User: The target is a winged helix-turn-helix transcriptional regulator from Actinomycetes.

Target sequence: MANQRRDAAEVRASALASGVRLRIIRLTRTQAMTNKELAERLDRDPATTLHHVRKLVDAGFLEPQSPRRGNRGAKEIPYRSRGLPWARGPQNEGAIAEAMLAAFLSEAGELDMKDVAQVRFVLDLTPERREEYERRLEELFEEFDHVAAAPGAERTAVYIAVYPSL

Starting binder: GEEERLLKLLEQYQDYEAEYEETARRFRRKIRAVLESAEMDEGVLAQLQSFLGLAEGLLVRIRGRIRDTRRRIREVRARQ

Reply: All structures and binding outcomes here are computed predictions, not laboratory measurements.

User: The first candidate makes the binder replacements Y16F and R72Q. What happens?

Reply: Predicted affinity holds steady. In helix 1, F16 still touches target A17 but loses tyrosine's contact and backbone hydrogen bond with target S14. In helix 2, Q72 gives up a salt bridge to target D7. The start remains the running best.

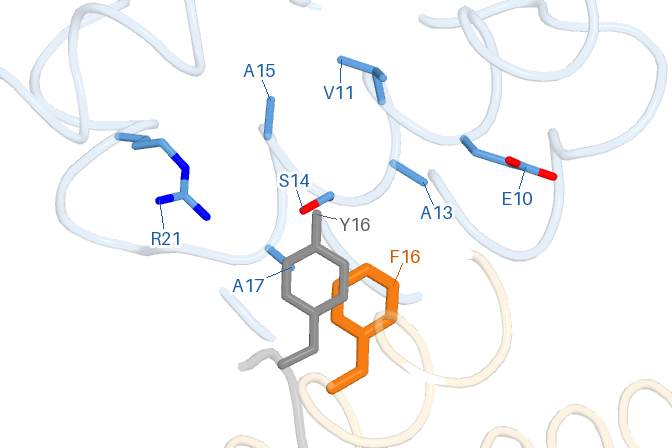
Y16F near target S14 and A17, with the old side chain gray, the new one orange and target residues blue. Here and below, any dashes link polar atoms that lie close in one sampled model; the text goes by what most predictions agree on, which may be fewer bonds.

User: What about Y16F with K30R?

Reply: This is expected to be a weaker binder, and its placement is uncertain. K30, in helix 1, originally touches target G109 and hydrogen-bonds to the backbone of target L111. Since the previous candidate tolerates Y16F, arginine may fit this backbone site poorly.

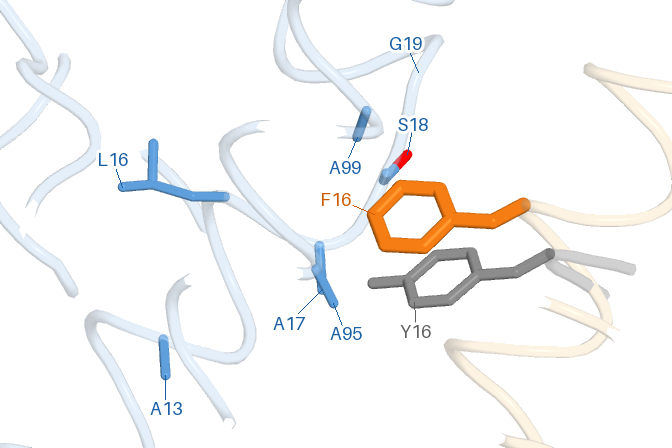
Y16F with target A13, A17 and S18.

User: And F27V with R72E?

Reply: Predicted affinity decreases sharply, with no reliable bound arrangement. Valine may be too short to reach target L105 and G109 from helix 1 as F27 does, while E72 could repel target D7.

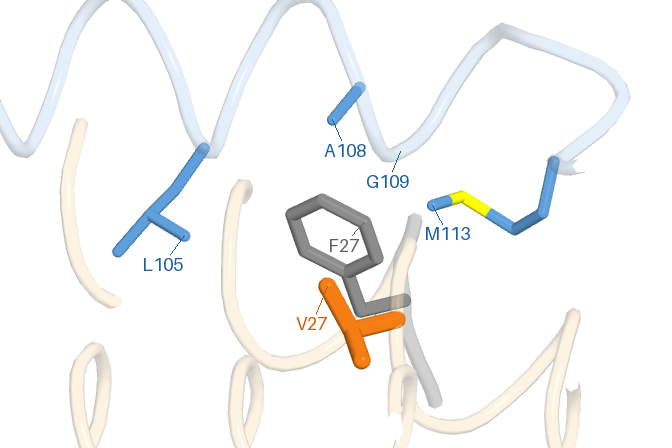
F27V with target L105, A108 and G109.

User: How do L6R and F51M fare?

Reply: They are expected to hurt badly, leaving the binder's position unresolved. L6 in helix 1 only grazes target D7, whereas F51 in helix 2 nestles among target F104, L105, A108 and M113. Losing that ring from a hydrophobic patch is the likelier cause.

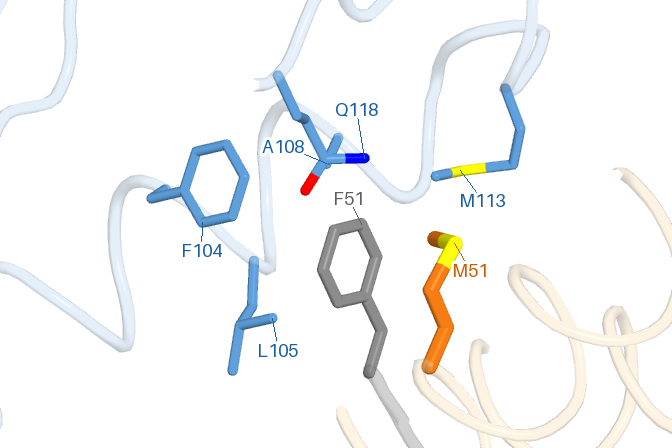
F51M laid onto the earlier design's pose, with target F104, L105, A108 and M113.

User: What do R5S and R72K do?

Reply: Predicted affinity is essentially unchanged. Helix 1 loses R5's faint contact with target Q4 and D7, and K72 does not keep the bridge to target D7, which again looks dispensable.

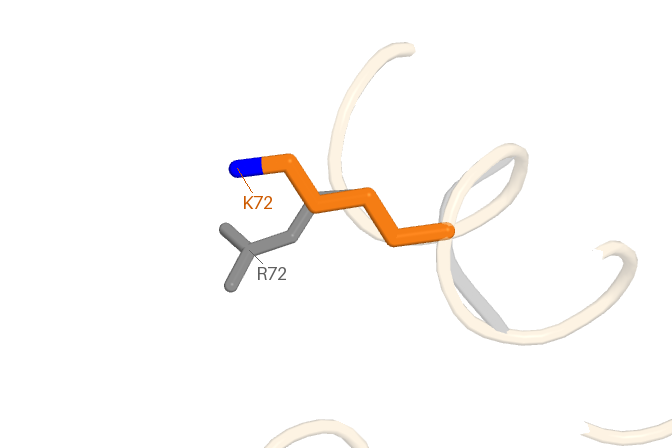
R72K, with the old binder laid onto the new pose and no target residue close enough to draw.

User: And E2H with Y13R, both in helix 1?

Reply: A much weaker binder is expected, and it cannot be placed reliably. E2 has no lasting partner, but Y13 rests against target E10 and hydrogen-bonds to it, so losing tyrosine probably matters more.

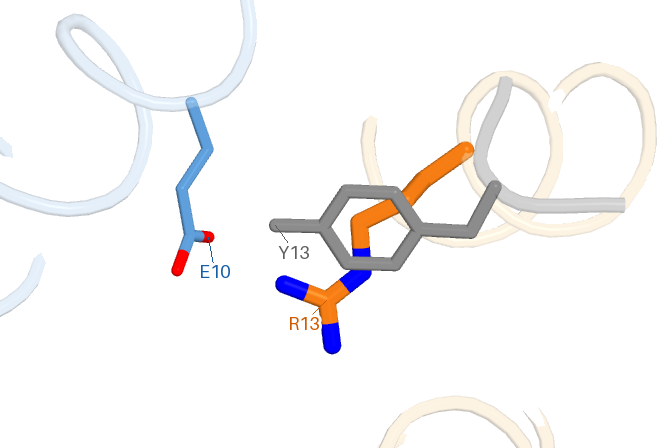
Y13R laid onto the earlier design's pose, beside target E10.

User: What about Q12L with Q47F?

Reply: The pair is predicted to be neutral. In helix 1, L12 firms up a marginal contact with target V11. In helix 2, F47 loses glutamine's contact with target M113 and only brushes target Q118.

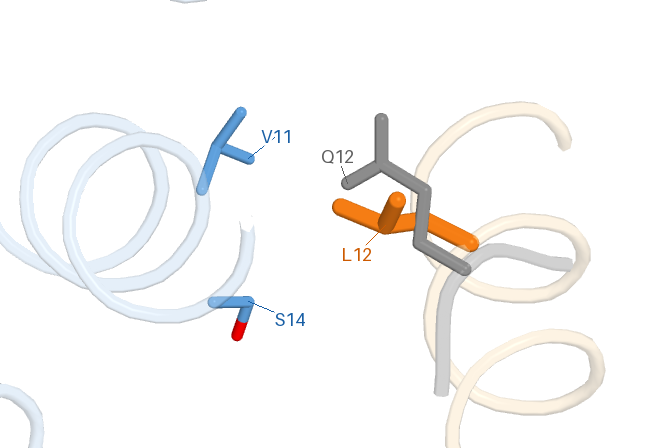
Q12L beside target V11 and S14.

User: Suppose helix 2 takes V44I and L54K.

Reply: Predicted affinity decreases. I44 meets target M113 more fully than valine does, but K54 only skims target L101 and L105, whereas leucine sits against the latter. A charge beside this hydrophobic surface plausibly outweighs any gain.

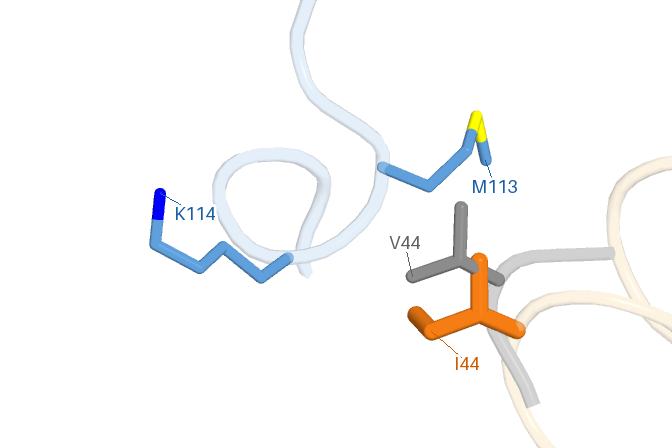
V44I near target M113 and K114.

User: How about Q12A with S50E?

Reply: Predicted affinity increases greatly, making this candidate the running best. Small, helix-friendly A12 settles against target V11. In helix 2, S50 has no steady partner, but E50 forms a salt bridge with target R120. Either could contribute, and both carry forward.

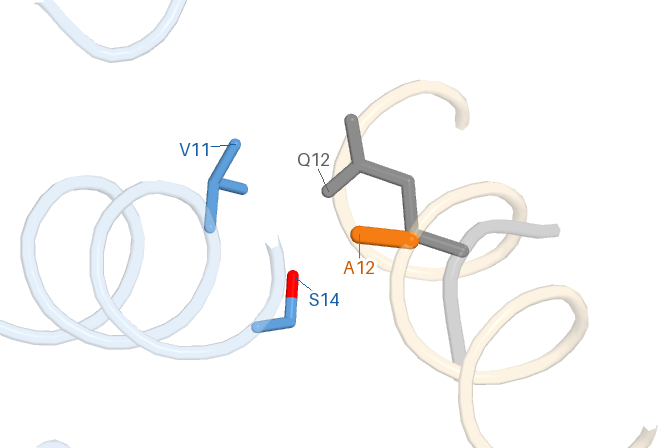
Q12A beside target V11 and S14.

User: On that background, what do L9Q and K30L do?

Reply: They are expected to hurt severely. In helix 1, polar Q9 loses leucine's contacts with target D7 and V11. L30 still touches target G109, but its side chain cannot hydrogen-bond to the backbone of target L111. Binder A12 also loses target V11.

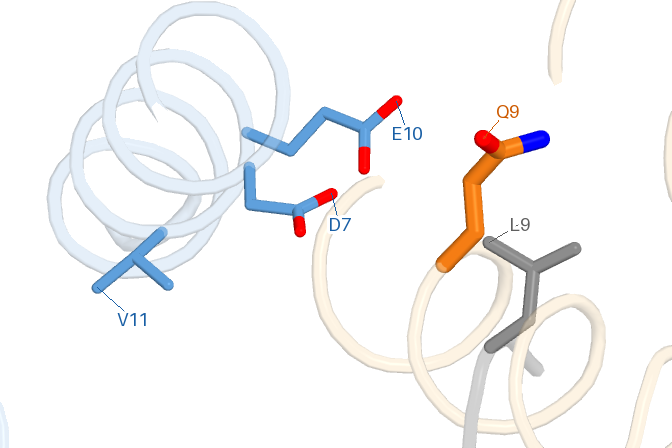
L9Q with target D7, E10 and V11.

User: And E19K with F51E?

Reply: Predicted affinity decreases steeply, and the bound geometry is uncertain. E19 in helix 1 originally touches target S18. The likelier problem is E51, which offers a carboxylate to the hydrophobic patch that phenylalanine covers.

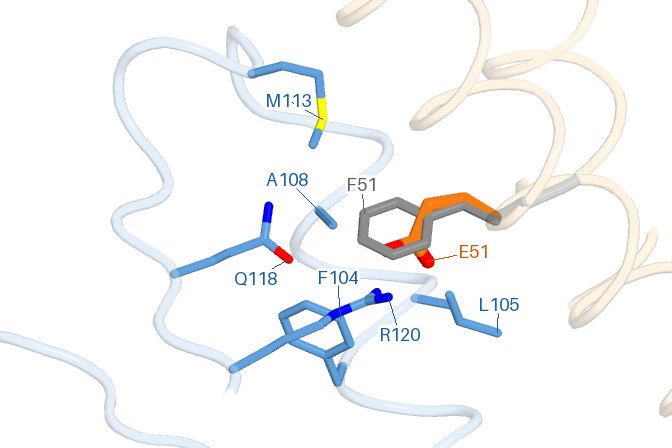
F51E laid onto the earlier design's pose, with target F104, L105 and M113.

User: What follows from E11G and R61K?

Reply: Little change in affinity is predicted. Position 11 in helix 1 has no persistent target contact either way, and K61 in helix 2 preserves arginine's salt bridge to target E98. Neither replacement is kept.

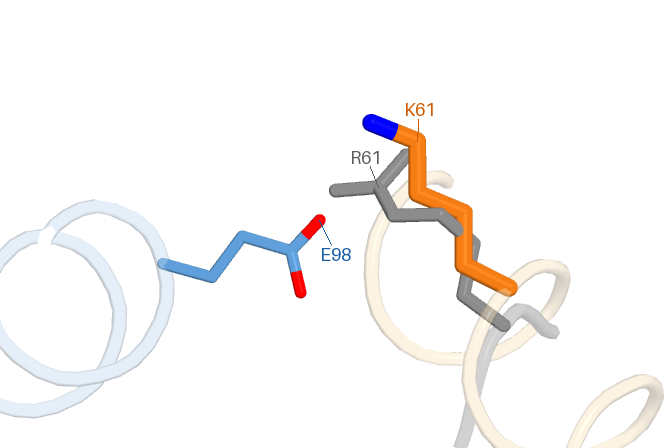
R61K beside target E98.

User: How do K8R and E19M compare?

Reply: Binding is expected to stay about level, so the running best stands. Either residue at position 8, in helix 1, only grazes target V11. M19 trades target S18 for target A17 and A102, nonpolar contacts that bring no evident advantage.

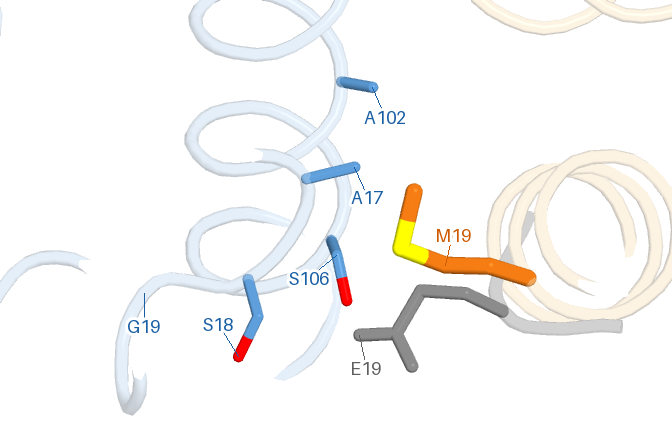
E19M near target A17, S18 and A102.

User: What about E19F with E50K?

Reply: This candidate is expected to be a weaker binder. F19 keeps target S18 and adds target A17, L22, A102 and S106, but K50 replaces the salt bridge with a positive charge near target R120. That reversal probably costs more than the broader contact returns.

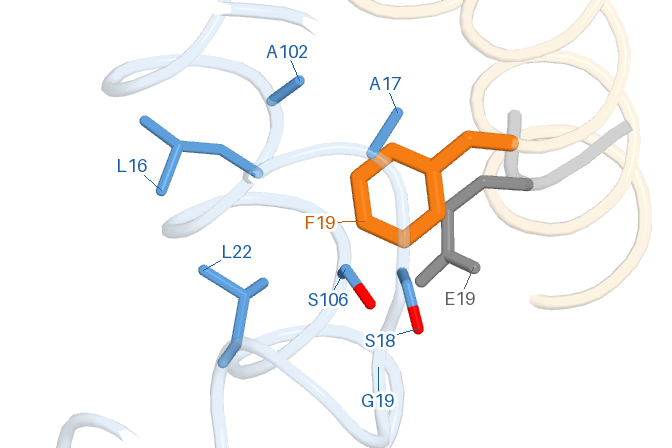
E19F among target A17, S18, L22, A102 and S106.

User: And K8H with A12L?

Reply: Predicted affinity hardly moves, and neither is retained. H8 loses a faint contact with target V11, which L12 touches as alanine does. Elsewhere, binder E19 gains bridges to target R21 and K55 while binder L9, Y13 and Y16 lose some packing, perhaps an even trade.

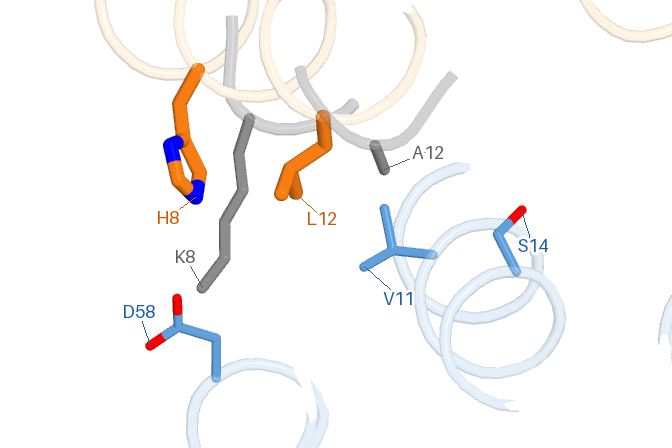
A12L and K8H with target V11, S14 and D58.

User: What happens with L9N and L58N?

Reply: A large decrease in affinity is predicted. N9 keeps target V11 but loses target D7. In helix 2, L58 lies against target E98 and A102, whereas N58 merely brushes target A102 and L105. Polar asparagine seems a poor substitute for leucine's hydrophobic bulk at one or both sites.

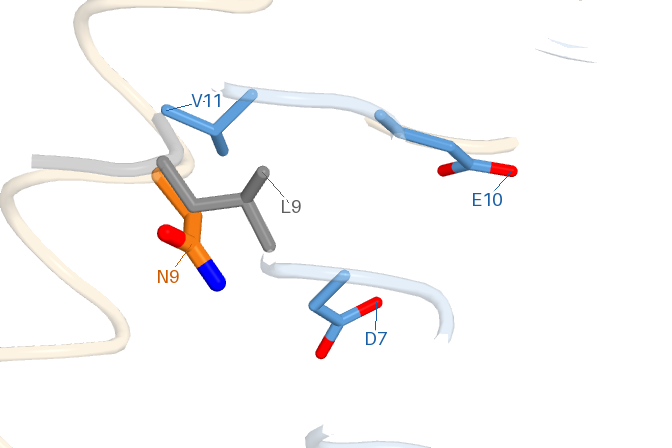
L9N with target D7, E10 and V11.

User: How about Y20L with F51W?

Reply: This is expected to be a stronger binder and becomes the running best. L20 in helix 1 retains target A102, W51 retains target F104, L105, A108 and M113, and binder V44 now meets target M113. The larger ring may fill the patch better, though the contacts do not separate the two replacements' effects.

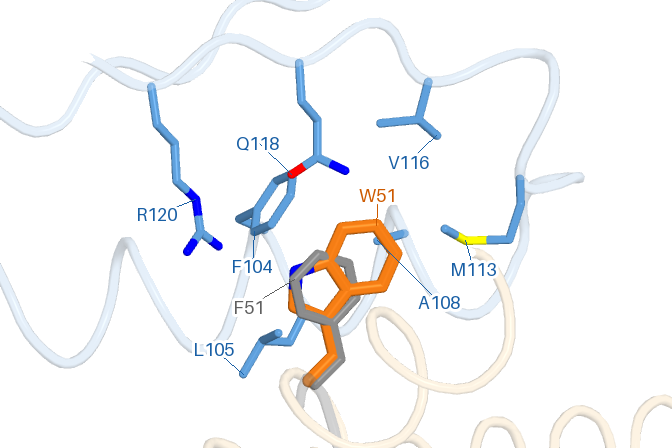
F51W among target F104, L105, A108 and M113.

User: From there, what do E50N and L58Y do?

Reply: Predicted affinity decreases. Neutral N50 loses the bridge to target R120, and bulkier Y58 keeps target E98 and L101 but loses target A102. Either loss could be responsible.

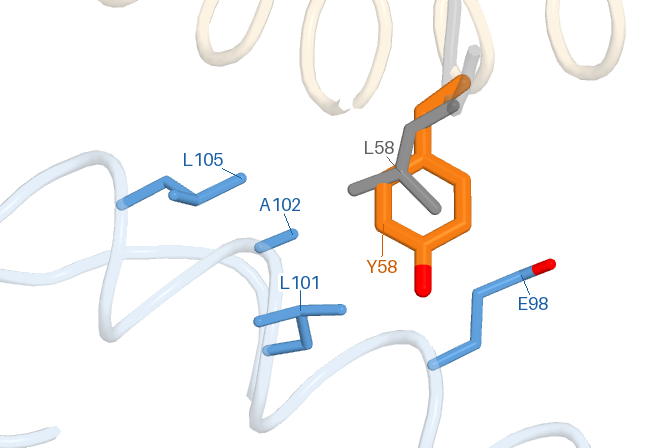
L58Y near target E98, L101 and A102.

User: Which candidate is best overall, and what does this target want?

Reply: The best carries Q12A, Y20L, S50E and F51W. It is expected to be a much stronger binder than the start, with a confidently modelled interface.

Its sequence: GEEERLLKLLEAYQDYEAELEETARRFRRKIRAVLESAEMDEGVLAQLQEWLGLAEGLLVRIRGRIRDTRRRIREVRARQ

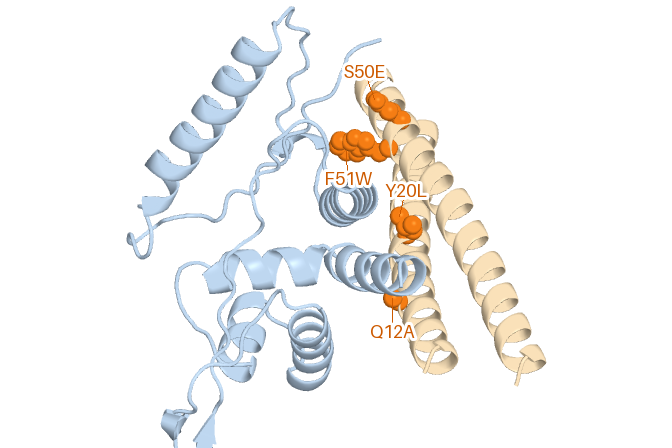
The whole final complex, with the target pale blue, the binder pale orange and side chains that differ from the start as orange spheres.

The predictions favor a hydrophobic center: a large aromatic at binder position 51, with F27, L54 and L58, covering the target's surface from L101 to M113. Around it, they favor binder E50 opposite target R120, L9 against target V11, Y13 at target E10, and K30 reaching the backbone of target L111. Alanine or leucine suits binder position 12, and leucine is accommodated at 20. Because replacements come in pairs, these individual preferences are inferences.

Binder positions 8, 19 and 72 appear more permissive, and added contacts there or elsewhere need not raise predicted affinity. The predictions disfavor removing the rings at binder positions 13, 27 and 51, putting polar or charged side chains at 9, 54 and 58, replacing K30, and neutralizing or reversing the charge at 50.